A binder for this site on carotenoid dehydrogenase from Pseudomonadota has to solve a mixed chemical problem. Helices present small nonpolar side chains to be covered, while the adjoining loops present backbone groups and charges of both signs, which need polar partners if water is displaced. The binder is a nanobody. Computation, rather than measurement, supplies every structure here and every verdict on whether an edit strengthens, weakens or maintains binding.

Target sequence: MIDLSRYRGIIFDMDGTLIDSMGSHQSAWRAVCEEYGYPWDEAYMYSLGGVPTLQTVVVLNEKYGMSHNAEIVAARKKLIWEEGDHTPTVIADTFAVFEHYRPSMKIGVGTGAERGHALDMLNATGILSRIDALVTASDVENGKPAPDTFLNVALQLGLTPAECIVFEDTQIGANAAAAAGMDCVIVKDGKIQC

Starting nanobody: QVQLQESGGGLVQPGGSLRLSCAASGFTIGDNYMYWVRQAPEKGLEWVSTIEPKSGTIYYKDSVKGRFTVSRDNAKNTLYLQMNSLKPEDAAQYYCATTLRRGDRRLWYRGQGTQVTVSS

Structure prediction before any mutation:
């Protein structure tokens, strides 16, 4: 267990740090690739995380020399995702830190997600009722890498930036933590980086 | 030894202006993130602005954007906050602040503050 005893609060990013929302999308893409004859390359598809669904089909057509209708394939992917189990899961490494320190430290979430999405994910994983502060993209003037999100979490927790440690999986998020005057732990592929 | 000293506060009428100064010693302001924060009576600290090291990119709280301007003079190691069109809700003790690494720890430093009062 990482030693955080010198801090008074932990601030988690959500997507890719505390919650894995990508797994259900990968399952839906695998089904689409099988249905439409695209070779399944898990690592490649993971690298396209964040690319719009329609554009992902365009990329697949180009990569594999296919001419499927991108609107039809994108709609099919969305339908498969909606009909499947898309319950988000926690990221084990960071969730262990959350569980371990929650009884003794202030816990906040600072996310680049919109508030509705953040509430849905945090509620579905049972985290929402167990945190002391939530700041979303909807709650701030300037999103990451600006300091607004993490500074506002610290304010809700009643802590100074020096008393907080941020967990983040992106460079943009790490830059936001630095701008907020906070230490930051990097999470990569669901693993805490020391 | 790290020190931050704020000055330039006072009493102004609504719509008035003040210029706050923060003289720093024991570190270089141009190499560090610098913050303006404020505290009204019986309230917690409120973030006002951040200036980045080197580039000097500045972020403002929405309610002060367009009215407040941060600047720094690296030769004097001094941070400034120009406050225009002051409102009663801007009345607070104003602090400049930073975090610095000392060994393996990051420490929060702020000055004693300077009082801004806005009233008729």
């Amino acid at each position: 267990m990482i030693d955080l005893s010198r801090y008074r609060g932990i601030i988690f990013d959500m997507d890719g740090t505390l919650i894995d929302s990508m797994g259900s999308h990968q399952s839906a893409w695998r089904a689409v690739c099988e249905e439409y004859g695209y070779p399944w390359d898990e690592a490649y598809m993971y690298s396209l995380g964040g690319v719009p669904t329609l554009q992902t089909v365009v990329v697949l057509n180009e990569k594999y020399g296919m001419s499927h209708n991108a609107e039809i394939v994108a709609a099919r992917k969305k339908l498969i995702w909606e009909e499947g189990d898309h319950t988000p899961t926690v990221i084990a490494d960071t969730f262990a830190v959350f569980e371990h320190y929650r009884p003794s430290m202030k816990i906040g979430v600072g996310t680049g997600a919109e508030r509705g999405h953040a509430l849905d994910m945090l509620n579905a994983t049972g985290i929402l009722s167990r945190i002391d502060a939530l700041v979303t993209a909807s709650d701030v003037e300037n999103g990451k890498p600006a300091p607004d999100t993490f500074l506002n979490v610290a304010l809700q927790l009643g802590l100074t930036p020096a008393e907080c440690i941020v967990f983040e999986d992106t460079q943009i998020g790490a830059n936001a933590a630095a701008a907020a005057g906070m230490d930051c732990v990097i999470v990569k592929d669901g693993k805490i980086q020391c | 030894q790290v020190q931050l000293q704020e000055s330039g506060g006072g009493l102004v009428q609504p719509g008035g202006s003040l210029r706050l100064s923060c003289a720093a010693s024991g570190f270089t302001i141009g190499d560090n993130y610098m913050y303006w924060v404020r505290q009204a009576p019986e309230k917690g600290l409120e973030w006002v602005s951040t200036i980045e090291p080197k580039s000097g990119t500045i972020y403002y709280k929405d309610s002060v954007k367009g009215r407040f301007t941060v600047s720094r003079d690296n030769a004097k190691n001094t941070l400034y906050l120009q406050m225009n069109s002051l409102k009663p809700e801007d009345a607070a003790q104003y602090y400049c602040a930073t975090t610095l690494r000392r060994g393996d720890r990051r420490l929060w430093y702020r000055g004693q503050g300077t009082q801004v009062t806005v009233s008729s």

Residues are numbered sequentially along each chain, not by an antibody scheme. At the start, the binder's CDR1 loop lies against target residues A178 to G181, CDR2 and the nearby framework meet the target around P147, and CDR3 reaches target P161, D183 and R6. Each trial edits the best design so far.

## Trial 1: positions 33 and 101

With Y to D at position 33 and R to N at position 101, the predicted grip on the target loosens. Binder Y33 had rested on target A178 and A179, and binder R101 had formed a salt bridge with target D183. The variant cannot be placed reliably. A carboxylate suits alanine methyl groups poorly, and asparagine has no charge to pair, so either edit could be responsible.

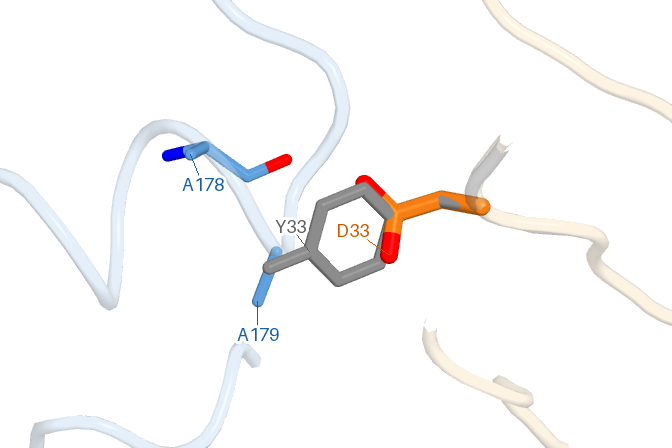
Y to D at position 33, laid onto the earlier pose, with the old side chain gray, the new one orange and target A178 and A179 blue. In every panel, a dashed line is a polar contact in that particular model; some don't hold up in repeat predictions, and the text doesn't count them.

## Trial 2: position 33

The variant with Y to A at position 33 is a weaker predicted binder than the best design so far, still the starting nanobody. Its pose is uncertain. A methyl group probably cannot cover target A178 and A179 as the broad tyrosine ring does.

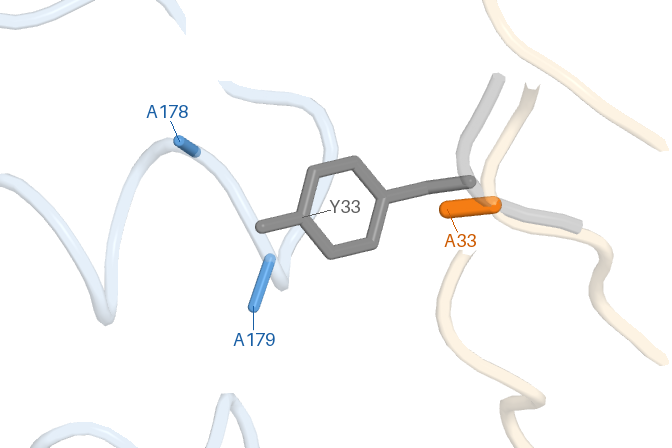
Y to A at position 33, beside target A178 and A179.

## Trial 3: positions 33 and 108

The computed affinity conferred by Y to A at position 33 and W to F at position 108 trails that of the best design so far. Binder W108 had lain against target T160 and P161, and no dependable pose remains. Since the alanine is unfavorable alone, the phenylalanine's share cannot be read here.

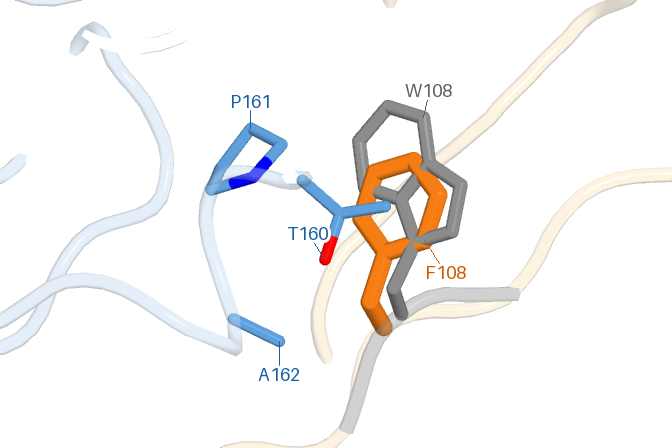
W to F at position 108, overlaid on the earlier pose near target T160, P161 and A162.

## Trial 4: positions 106 and 108

With R to K at position 106 and W to F at position 108, the target is predicted to be engaged worse than by the best design so far. Binder R106 had stretched along target G181, M182 and D183, forming a salt bridge with the last. The variant's placement is unresolved. Both edits keep the chemical class but give up flat surface, which may matter at either position.

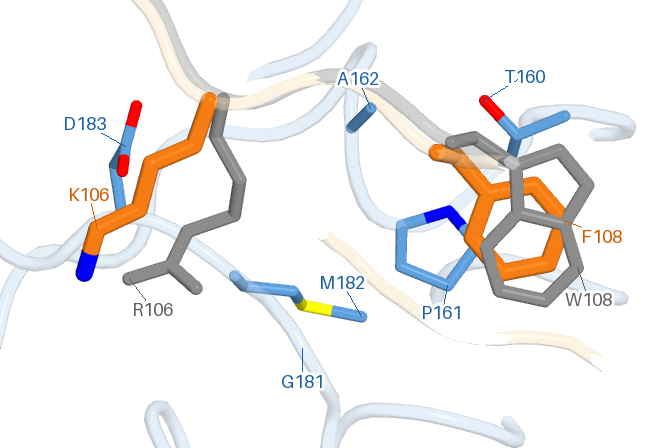
R to K at position 106 and W to F at position 108, overlaid near target T160 to A162 and G181 to D183.

## Trial 5: positions 58 and 107

Predicted affinity after I to V at position 58 and L to V at position 107 stands above that of the best design so far. Before and after, binder residue 58 has no lasting target contact and residue 107 only grazes target A162. Elsewhere, binder Y35 loses its packing against target A180. These contacts do not explain the gain, and neither edit can be credited alone. Both are carried forward.

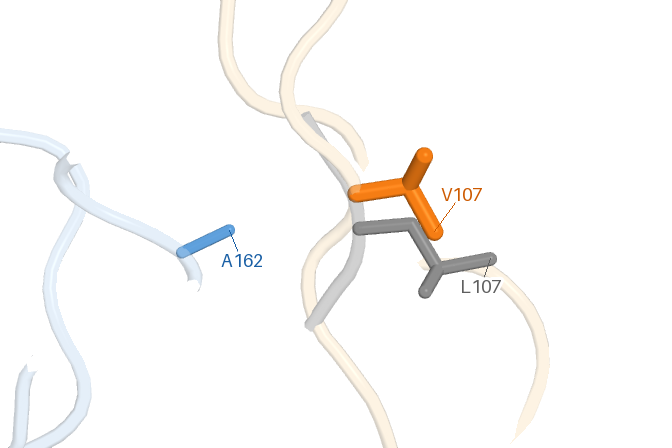
L to V at position 107, beside target A162.

## Trial 6: positions 99 and 101

With T to D at position 99 and R to Y at position 101, the modelled grip loosens greatly. Binder T99 had sat against target G181, with binder R101 paired to target D183. No clear pose emerges. Adding an acid while removing a base plausibly makes this part of CDR3 a poor neighbor for the target's aspartate.

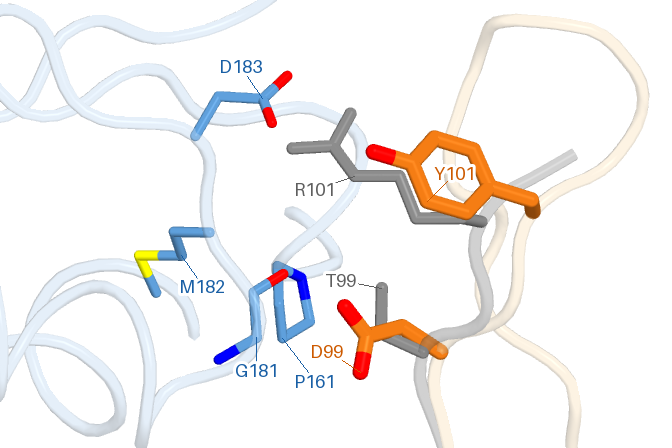
T to D at position 99 and R to Y at position 101, overlaid near target P161, G181, M182 and D183.

## Trial 7: positions 59 and 107

The variant with Y to M at position 59 and V to Y at position 107 is a far weaker predicted binder. Binder Y59 had covered target N142, A146 and P147, while binder V107 had brushed target A162. The new contacts are uncertain. The cost could come from losing a ring at 59, accommodating one at 107, or both.

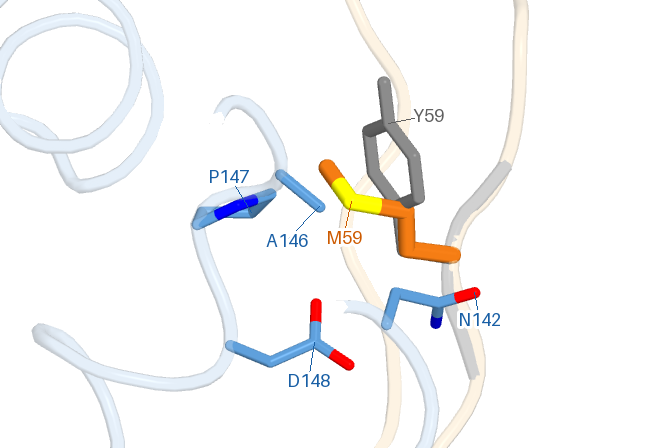
Y to M at position 59, overlaid near target N142, A146, P147 and D148.

## Trial 8: position 106

The expected affinity conferred by R to S at position 106 falls far behind that of the best design so far. The arginine had touched target A162 and G181 to D183, and the variant finds no convincing pose. Short, neutral serine presumably replaces neither that packing nor the salt bridge to target D183.

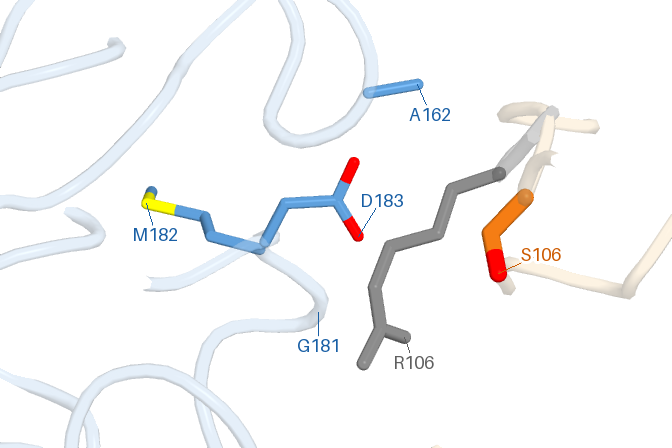
R to S at position 106, overlaid near target A162, G181, M182 and D183.

## Trial 9: positions 59 and 99

With Y to I at position 59 and T to Y at position 99, modelled engagement of the target is far worse. Binder Y59 had spread over target N142, A146 and P147, and binder T99 had fitted against target G181. The variant has no trustworthy placement. Isoleucine lacks a flat face and tyrosine may crowd the target backbone, but the effects cannot be separated.

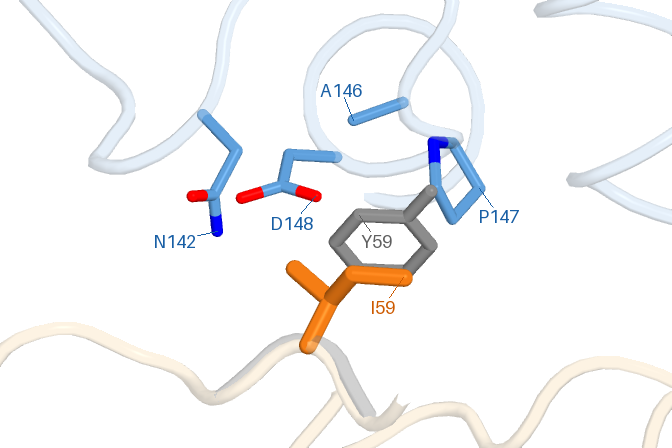
Y to I at position 59, overlaid near target N142, A146, P147 and D148.

## Trial 10: position 101

Computed affinity after R to G at position 101 stands far below that of the best design so far. The edit removes a salt bridge to target D183 and leaves the pose undefined. The charge pair probably matters, although glycine may also make CDR3 too flexible.

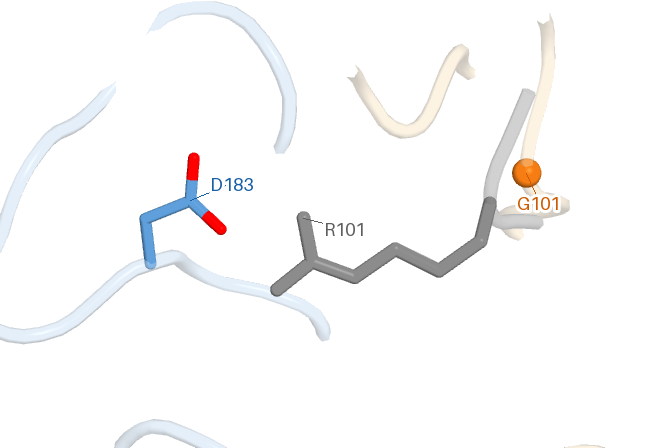
R to G at position 101, overlaid near target D183.

## Trial 11: positions 59 and 105

With Y to F at position 59 and R to Q at position 105, the predicted grip slackens sharply. Binder Y59 had met target N142, A146 and P147, and binder R105 had leaned on target R6 despite their like charges. Keeping the ring and easing a repulsion look harmless, yet no reliable pose results. The tyrosine hydroxyl or the arginine's packing may contribute more than is apparent.

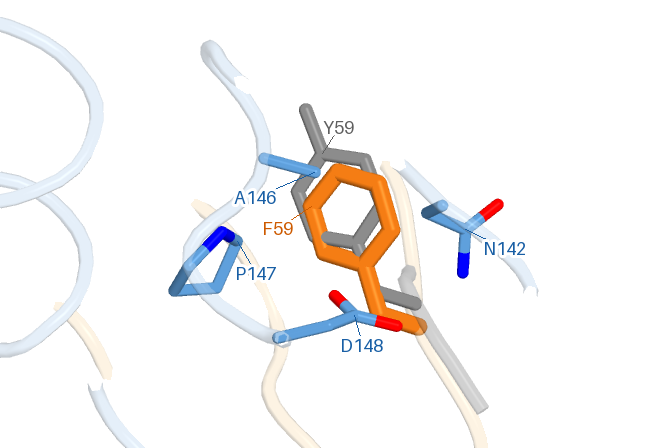
Y to F at position 59, beside target N142, A146, P147 and D148.

## Trial 12: positions 99 and 104

The variant with T to F at position 99 and D to G at position 104 is computed to be a much weaker binder. Binder T99 had adjoined target G181, and binder D104 had held target R6 through a salt bridge and a backbone hydrogen bond. How the variant sits is unclear. Crowding at 99 and the missing charge at 104 are both plausible causes.

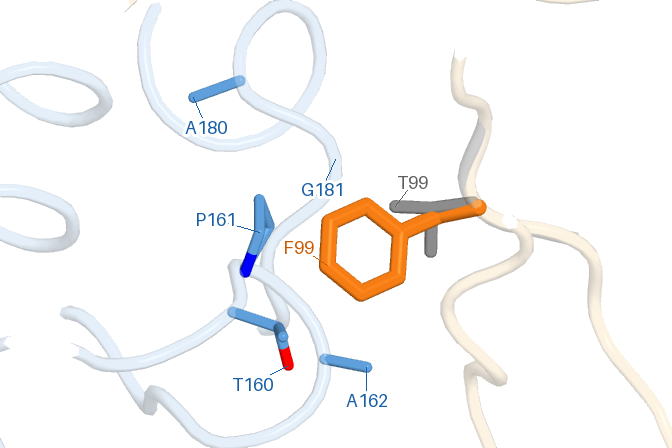
T to F at position 99, overlaid near target T160, P161, A162, A180 and G181.

## Trial 13: position 107

The predicted affinity conferred by V to I at position 107 exceeds that of the best design so far. Like valine, isoleucine only skims target A162, but binder Y35 regains its packing against target A180. The benefit may be indirect, with a slightly larger β-branched side chain helping to set the shape of CDR3. The edit is carried forward.

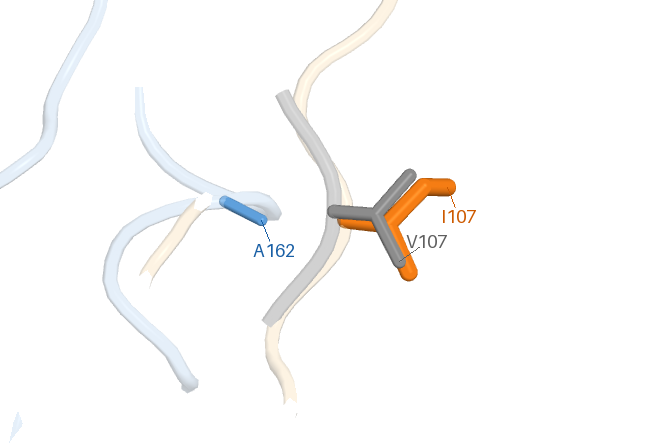
V to I at position 107, beside target A162.

## Trial 14: position 108

With W to F at position 108 in place, the target is expected to be engaged far worse than by the best design so far. Made alone this time, the edit again yields no secure pose. The large indole had covered target T160 and P161, and since proline stacks well on aromatic faces, the smaller ring probably offers too little surface.

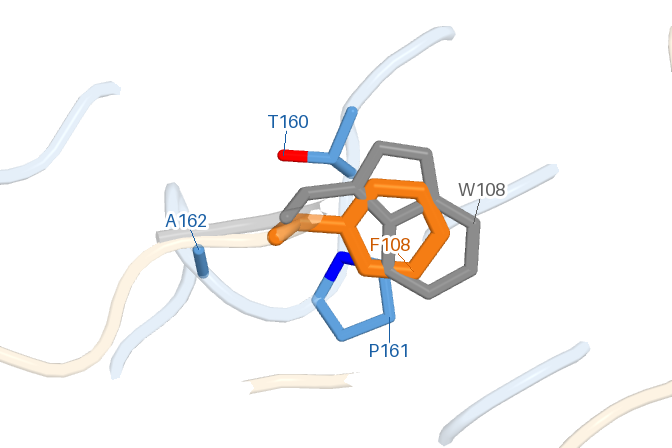
W to F at position 108, overlaid near target T160, P161 and A162.

## Trial 15: position 59

Modelled affinity after Y to L at position 59 stands far below that of the best design so far. The tyrosine had rested on target A146 and P147, and the variant cannot be positioned with confidence. This isolated edit suggests that hydrophobicity alone is insufficient here.

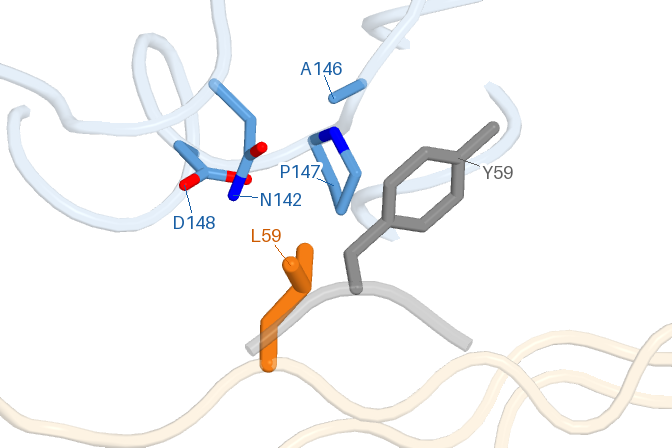
Y to L at position 59, beside target N142, A146, P147 and D148.

## Trial 16: position 102

With R to E at position 102, the predicted grip on the target tightens. Neither side chain makes a persistent target contact. Binder Y35 slips off target A180, and binder T99 loses a hydrogen bond to the backbone of target G181, so the contacts do not account for the gain. An acid may ease repulsion within the arginine-rich CDR3. The edit is carried forward.

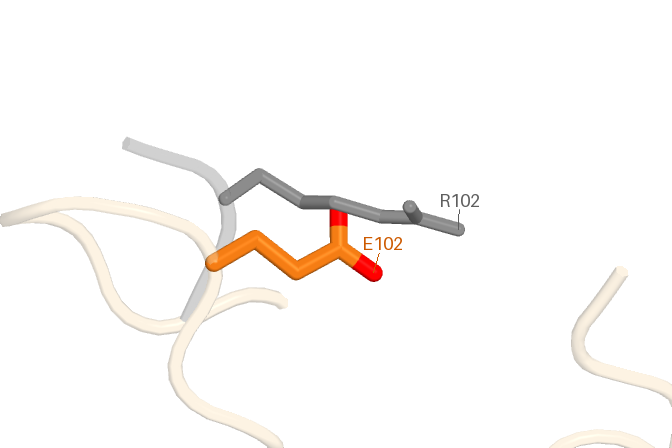
R to E at position 102, with no target residue near enough to be drawn.

## Trial 17: position 50

The variant with T to L at position 50 is a far weaker predicted binder than the best design so far. Binder T50 had nestled against target P147, and no credible pose is found with leucine. The longer side chain may not fit the space available.

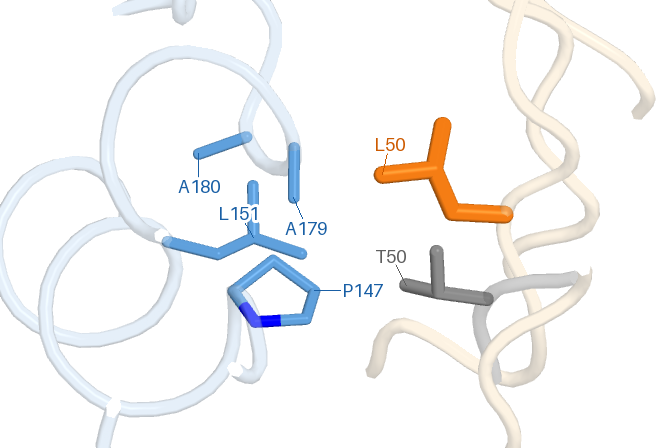
T to L at position 50, beside target P147, L151, A179 and A180.

## What the target asks of a binder

The best design overall carries I to V at position 58, R to E at position 102 and L to I at position 107. It is predicted to bind far better than the start, with moderate confidence in its modelled interface.

Final nanobody: QVQLQESGGGLVQPGGSLRLSCAASGFTIGDNYMYWVRQAPEKGLEWVSTIEPKSGTVYYKDSVKGRFTVSRDNAKNTLYLQMNSLKPEDAAQYYCATTLREGDRRIWYRGQGTQVTVSS

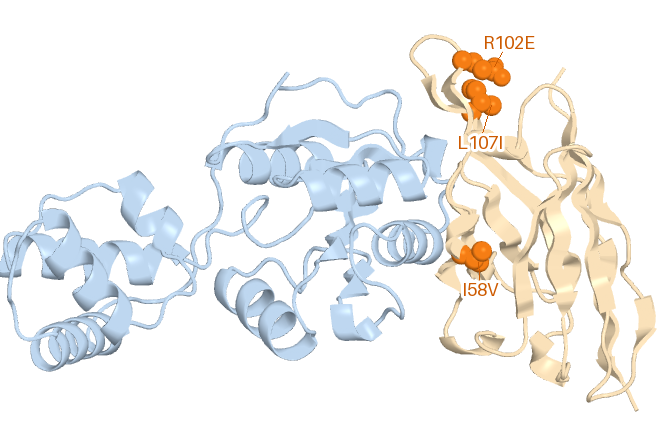
The final complex, with the target pale blue, the binder pale orange and the side chains that differ from the start as orange spheres.

The predictions favor broad aromatic side chains over the target's alanines and prolines: binder Y33 on target A178 and A179, Y59 on target N142, A146 and P147, and W108 on target T160 and P161. They favor compact threonine at binder position 50 and, less certainly, at 99. Charges are best met by binder R101 and R106 at target D183, and probably by binder D104 at target R6.

Other contacts appear in the final model but go untested. Binder Y35 hydrogen-bonds to the backbone of target A179 and G181, binder W47 covers target D148 and L151, and binder K65 pairs with target E141.

The predictions disfavor shrinking the contacting rings, removing the arginines that face target D183 and adding bulk at position 50. The favored edits lie at the margin of the interface or outside it: isoleucine at 107, glutamate at 102 and, though never tested alone, valine at 58.